The target is a DJ-1/PfpI domain-containing protein from Chloroflexota.

Target sequence: MTPWRTQQNNSTAVFLAAGFEEETVVSLLCQLREAGLPVSLIGLPSQPLTGNYGVTLCPDEILTDLPKDTIFHLIVIPGNGRSVHSLLISPRFHHFLKNTLAEDGYVAALDTAVPALETAGIPCYAANSAHYLRQNRIPLNDFISHLTRLTENSIPA

Starting minibinder: FKEKDIEFVAEFKGDVAQVLKNLIEKGTEEQREFAEKEAEKLVRFLKEKLGEEAVREVLKILN

All structures and outcomes here were computed, and none has been confirmed by experiment.

## Candidate 1: Phe8Trp and Leu23Phe

With Phe8Trp and Leu23Phe, both in the binder's first helix, predicted binding improved. Trp8 kept the old contacts with the target's Lys68, Arg92 and His95 and also reached Phe96. Leu23 had rested only against the target's Thr119, whereas Phe23 extended to His85, Leu88 and Ala120 as well. Elsewhere, binder Glu11 gained a salt bridge to target Lys68, and binder Val9 left target Pro91. The larger rings probably buried more surface, though neither was tested alone. This candidate became the parent.

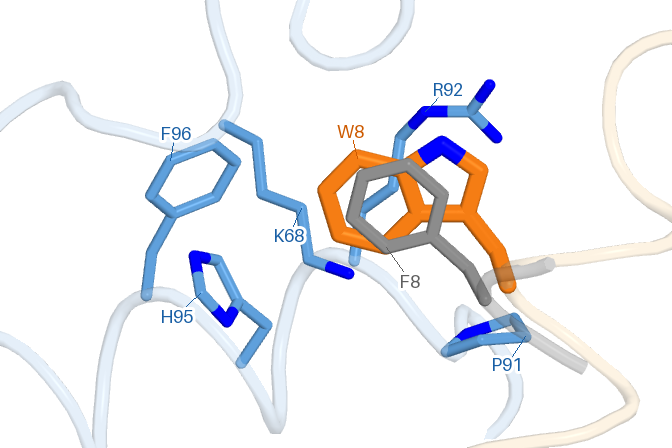
Phe8Trp beside target Lys68, Arg92, His95 and Phe96, with the old side chain in gray, the new one in orange and target residues in blue. Only one of the repeated predictions is pictured each time, with dashes for its possible hydrogen bonds; the discussion ignores those that don't recur across predictions.

## Candidate 2: Lys4Ile and Asp15Ser

Lys4Ile and Asp15Ser left predicted binding essentially unchanged. Position 4, in the binder's opening loop, only grazed the target with either side chain. Asp15 had lain against the target's His94, with a salt bridge to Lys98 and a hydrogen bond to Tyr125. Serine lost Tyr125 but stayed against His94 and hydrogen bonded to Lys98, which may explain why it was tolerated. The parent was kept.

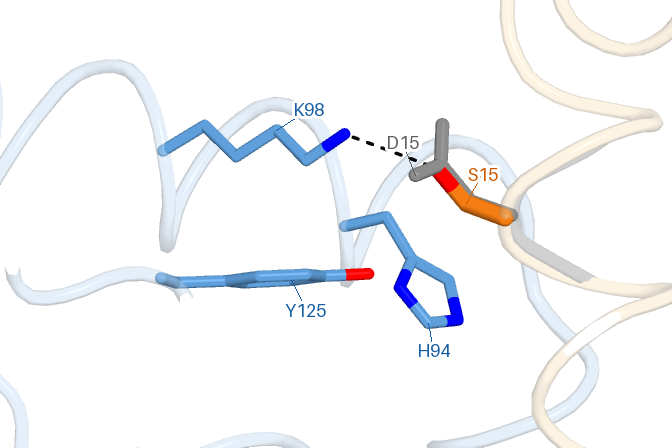
Asp15Ser with target His94, Lys98 and Tyr125.

## Candidate 3: Asp5Gly and Glu11Arg

The pairing of Asp5Gly and Glu11Arg made the modelled interaction much weaker. Both edits removed salt bridges, from Asp5 to the target's Arg92 and from Glu11 to its Lys68. Arg11 settled against target Pro91 instead, and binder Trp8 lost touch with Lys68 and Arg92. Trading acids for a glycine and a positive charge probably suited this basic patch poorly.

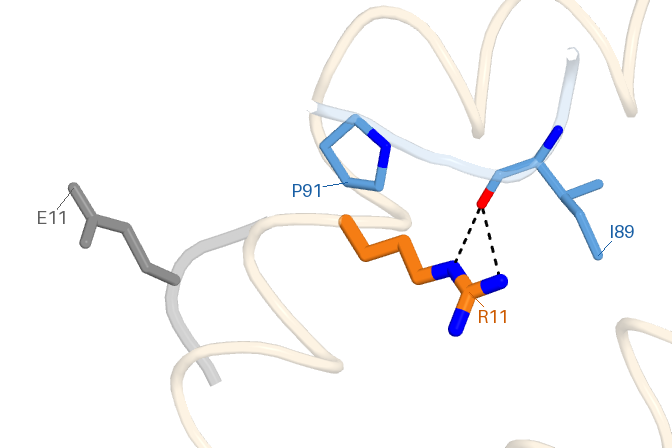
Glu11Arg near target Ile89 and Pro91, with the old binder laid onto the new pose.

## Candidate 4: Trp8Phe, Phe12Tyr and Glu53Lys

A candidate carrying Trp8Phe, Phe12Tyr and Glu53Lys outperformed the parent in silico. Tyr12 kept the ring contacts with the target's Pro91, His94 and His95 and added a hydrogen bond to His95. Phe8 gave up target Phe96, while position 53, in the third helix, stayed off the interface. Binder Glu7 also paired with target Lys68, and Val9 returned to target Pro91. The tyrosine hydroxyl is a plausible but unproven source of the gain. All three edits went into the new parent.

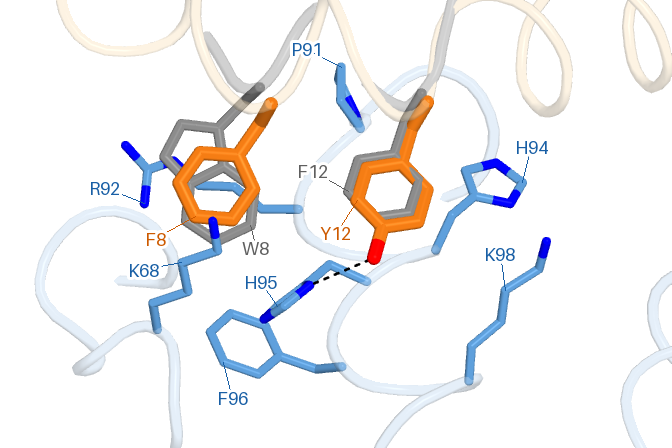
Trp8Phe and Phe12Tyr among target Lys68, Pro91, Arg92, His94 and His95.

## Candidate 5: Phe8His and Val9Phe

Predicted binding fell sharply with Phe8His and Val9Phe. His8 still met the target's Arg92 and His95 but exchanged Lys68 for Pro91. Phe9 touched only Pro91, as valine had, and binder Val16 lost its contact with that proline. A smaller, more polar ring at 8 may have filled the site less well, or the bulk at 9 may have shifted the helix.

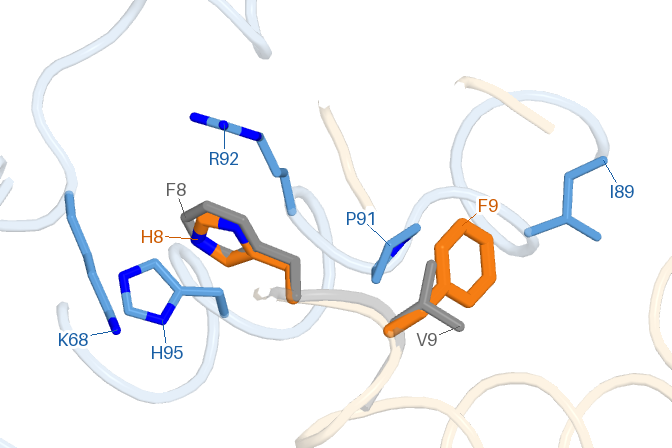
Phe8His and Val9Phe with target Lys68, Pro91, Arg92 and His95.

## Candidate 6: Asp5Tyr and Gln31His

Asp5Tyr with Gln31His underperformed by a wide margin in silico. Tyr5 found no lasting partner to replace the salt bridge to the target's Arg92. In the second helix, Gln31 had leaned on target His85 and hydrogen bonded to it, but His31 lay against Thr119 instead. Either lost polar link could account for the drop.

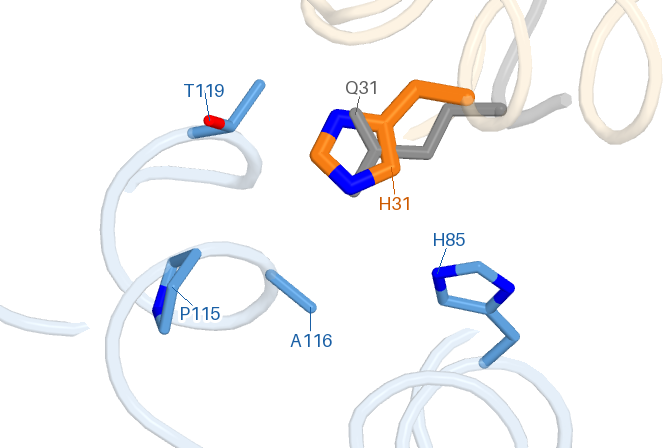
Gln31His near target His85, Ala116 and Thr119.

## Candidate 7: Asp5Glu and Glu11Asp

After Asp5Glu and Glu11Asp, the modelled interaction was far weaker. Both edits preserved charge, yet Glu5 did not keep the bridge to the target's Arg92, and Asp11 lost a faint contact with its Lys68. Binder Phe8 and Val9 also came away from target His95 and Pro91, respectively. Side-chain length appears to matter here as well as charge.

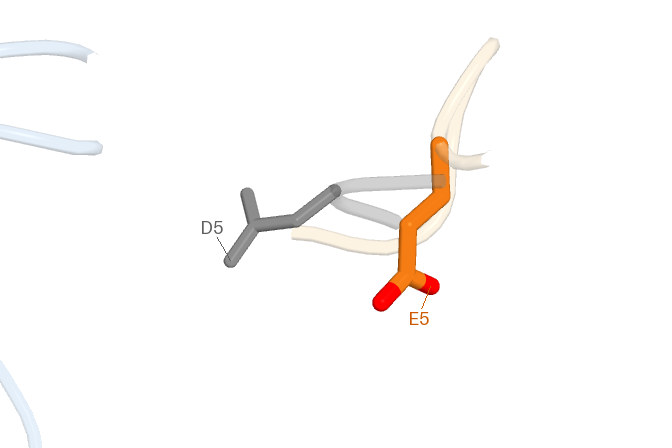
Asp5Glu with the old binder laid onto the new pose and no target residue close enough to draw.

## Candidate 8: Val19Met and Gly27Tyr

Val19Met and Gly27Tyr greatly reduced predicted binding, and the binder could no longer be placed reliably. Val19 had nestled against the target's Leu88 and Ala120, while Gly27, in the loop after the first helix, had only brushed target Thr119. Methionine may have crowded a snug site, or the turn may have needed glycine's backbone freedom.

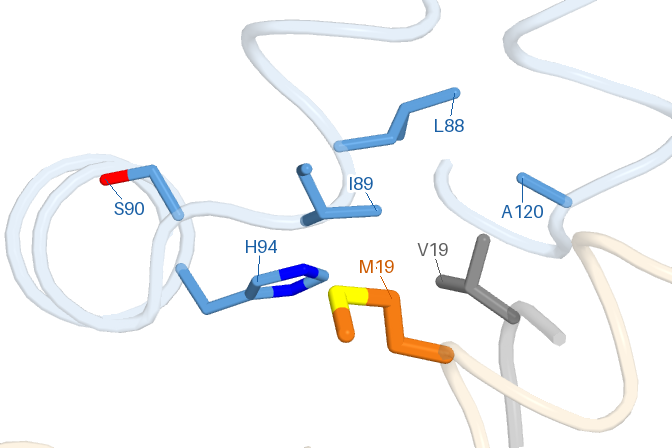
Val19Met near target Leu88, Ile89 and Ala120, with the variant laid onto the parent's pose.

## Candidate 9: Asp15Lys and Val16Asn

The candidate with Asp15Lys and Val16Asn fell far behind the parent in silico, with no dependable binding arrangement. In the parent's geometry, Lys15 would face the target's Lys98, turning attraction into repulsion. Asn16 would put a polar amide where valine had covered the target's nonpolar Ile89 and Pro91. Both are plausible causes.

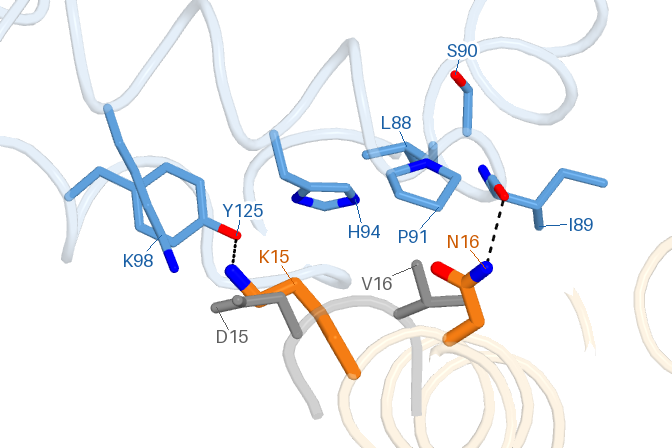
Asp15Lys and Val16Asn with target Ile89, Pro91, His94, Lys98 and Tyr125.

## Candidate 10: Phe1Pro and Lys4Glu

The modelled interaction grew stronger with Phe1Pro and Lys4Glu, both in the opening loop. Phe1 had only skimmed the target's Ile89, and Pro1 made no lasting contact. Lys4 had grazed target Arg92, whereas Glu4 rested against Pro91. Swapping a positive charge for a negative one near that arginine may have helped, but the contacts explain little. This candidate became the parent.

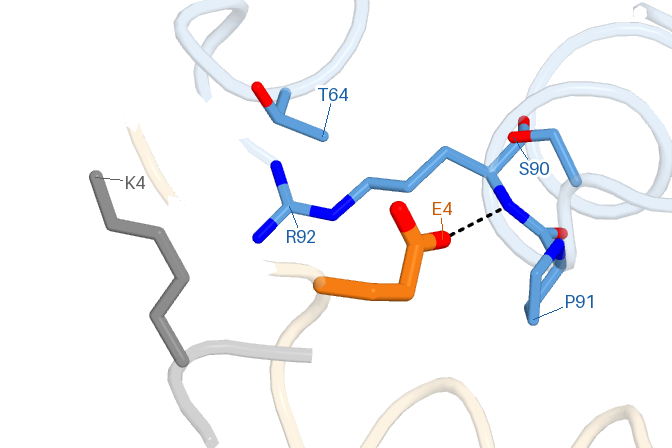
Lys4Glu near target Pro91 and Arg92, with the old binder laid onto the new pose.

## Candidate 11: Phe8Thr and Glu38Phe

Combining Phe8Thr with Glu38Phe cut predicted binding severely. Thr8 held none of the ring's contacts with the target's Lys68, Arg92 and His95. The binder's Asp5 lost its salt bridge too, and its Tyr12 lost target His94 and the hydrogen bond to His95. Phe38, in the second helix, met target Ile89 just as glutamate had. The pattern suggests that the ring at 8 also steadied its neighbours.

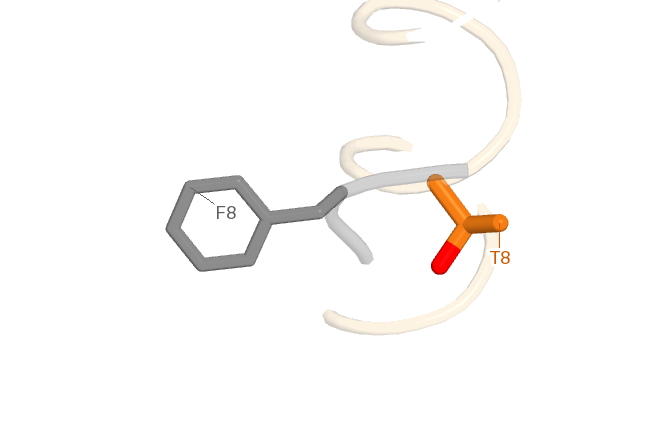
Phe8Thr with the old binder laid onto the new pose and no target residue within drawing range.

## Candidate 12: Asp15Ser and Gly27Ser

With Asp15Ser and Gly27Ser, the candidate underperformed heavily in silico, and its placement was too uncertain to assign contacts. Serine could not reproduce Asp15's salt bridge to the target's Lys98, but the same edit had been tolerated in candidate 2. Suspicion therefore falls on the loss of Gly27, although the two candidates had different parents.

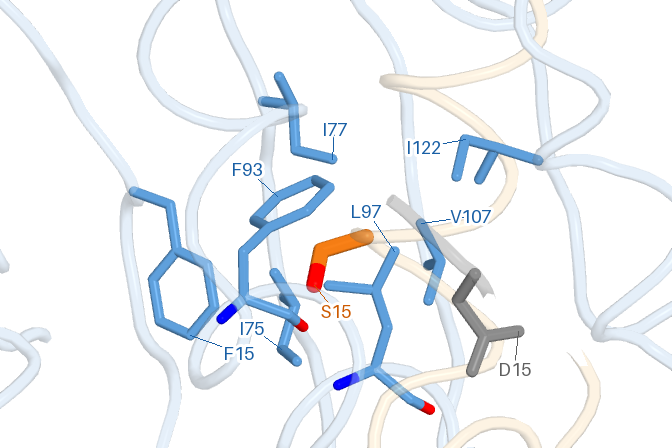
Asp15Ser with the variant laid onto the parent's pose, showing target residues including Ile75, Phe93 and Leu97.

## Candidate 13: Pro1Phe and Phe23Leu

Pro1Phe and Phe23Leu, both returns to the starting residues, weakened the modelled interaction. Phe1 made only glancing contact with the target's Ile89 and Pro91. Leu23 kept target Thr119 but no longer reached His85, Leu88 or Ala120. This mirrored candidate 1 and supported a role for the ring at 23, without isolating it.

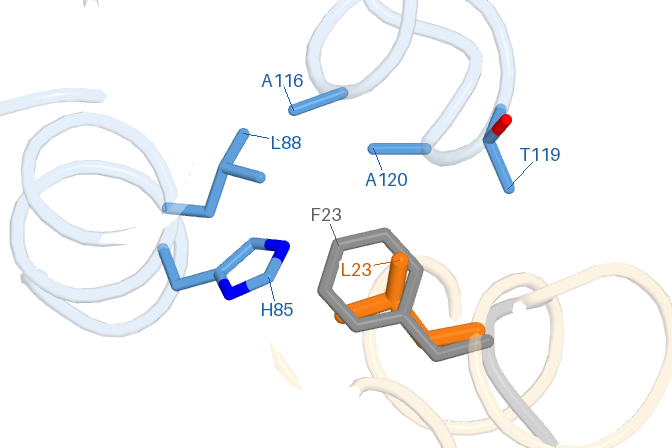
Phe23Leu with target His85, Leu88, Thr119 and Ala120.

## Candidate 14: Tyr12His, Phe23Trp and Glu30Val

Predicted binding was reduced by Tyr12His, Phe23Trp and Glu30Val. His12 preserved tyrosine's contacts, including the hydrogen bond. Trp23 kept the target's His85 and Leu88 but traded Thr119 and Ala120 for Ile89, and binder Val19 lost target Leu88, hinting that the larger ring fitted awkwardly. Val30 also gave up the salt bridge from Glu30 to target Arg82.

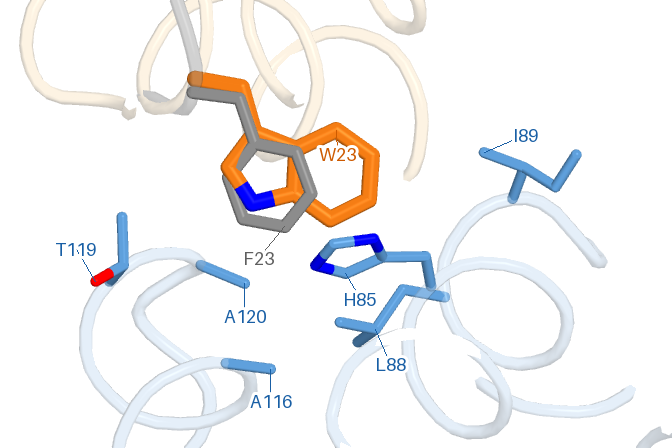
Phe23Trp among target His85, Leu88, Ile89, Thr119 and Ala120.

## Candidate 15: Phe8Glu, Asn22Leu and Phe23Leu

Phe8Glu, Asn22Leu and Phe23Leu together left the modelled interaction much weaker. Glu8 formed a salt bridge to the target's Arg92, but binder Asp5 lost its own, and Tyr12 loosened as it had in candidate 11. Leu22 still touched target Ala120 but could not replace asparagine's hydrogen bond to its backbone. Leu23 again reached only target Thr119. The new charge pair apparently did not offset these losses.

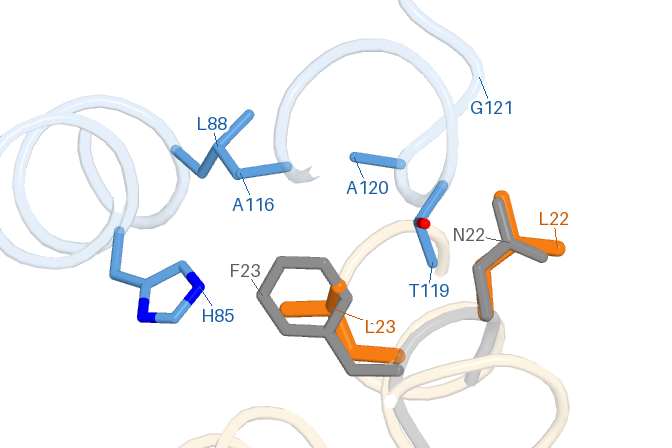
Asn22Leu and Phe23Leu near target His85, Leu88, Thr119 and Ala120.

## Candidate 16: Leu20Phe and Phe23Asn

Leu20Phe plus Phe23Asn brought a steep drop in predicted binding. Phe20 made fuller contact with the target's Ile89 than leucine had, but binder Val16 lost that same partner. Asn23 merely skirted target His85 and Thr119, probably being too small and polar to cover the patch that phenylalanine had occupied.

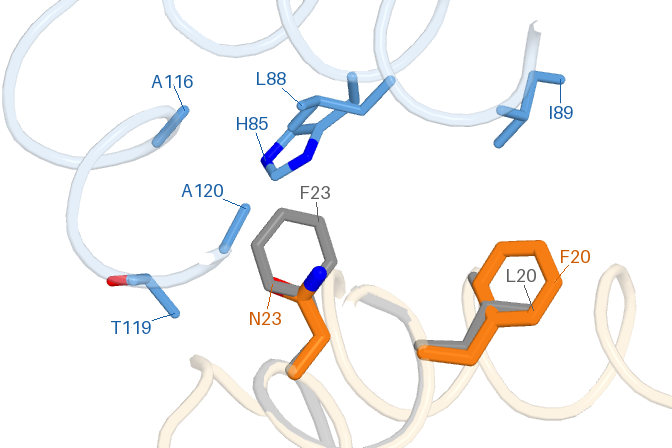
Leu20Phe and Phe23Asn with target His85, Leu88, Ile89 and Thr119.

## Candidate 17: Asp5Ala, Gly27His and Glu38Phe

The candidate with Asp5Ala, Gly27His and Glu38Phe greatly underperformed in silico and yielded no trustworthy complex. Alanine removed the acid that had paired with the target's Arg92, histidine replaced the loop glycine, and Phe38 changed a contact with target Ile89. Every candidate that replaced Gly27 had lost its placement, though always alongside another edit.

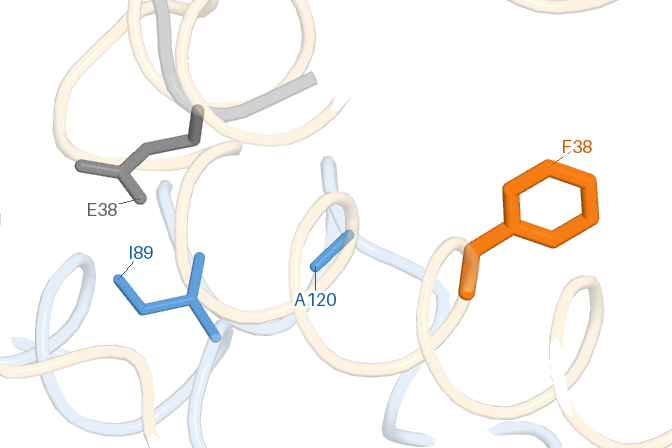
Glu38Phe near target Ile89 and Ala120, with the variant laid onto the parent's pose.

## What this target wants

The best design was candidate 10, which carried Phe1Pro, Lys4Glu, Phe12Tyr, Leu23Phe and Glu53Lys. Its interface was confidently modelled, and its predicted binding was far better than at the start.

Final sequence: PKEEDIEFVAEYKGDVAQVLKNFIEKGTEEQREFAEKEAEKLVRFLKEKLGEKAVREVLKILN

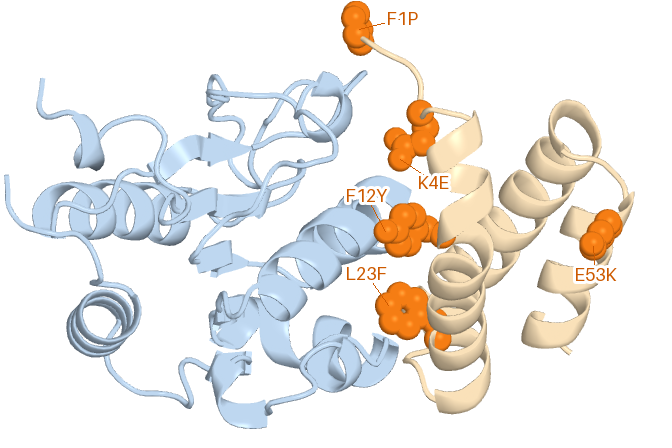
The final complex, with the target in pale blue, the binder in pale orange and side chains that differ from the start as orange spheres.

The predictions favor a first helix lined with aromatic and small nonpolar side chains. That means phenylalanine or tryptophan at 8 against the target's Lys68, Arg92 and His95, tyrosine at 12 against its Pro91, His94 and His95, and phenylalanine at 23 across its His85, Leu88, Thr119 and Ala120. Between these, binder Val16 and Val19 covered the target's nonpolar stretch from Leu88 to Pro91, and the second helix added Phe34 and Glu38 against target Ile89.

Around this core, the models favor acids facing the target's basic residues: binder Asp5 to Arg92, Glu30 to Arg82 and Asp15 to Lys98, although serine at 15 was tolerated once. They also favor keeping the hydrogen bonds from binder Asn22 to the backbone of target Ala120 and from binder Gln31 to target His85.

Since the edits always came in groups, the cautions are inferences. The predictions argue against replacing the binder's Asp5 or Gly27, placing positive charge at 11 or 15, and putting smaller or polar side chains at 8 or 23.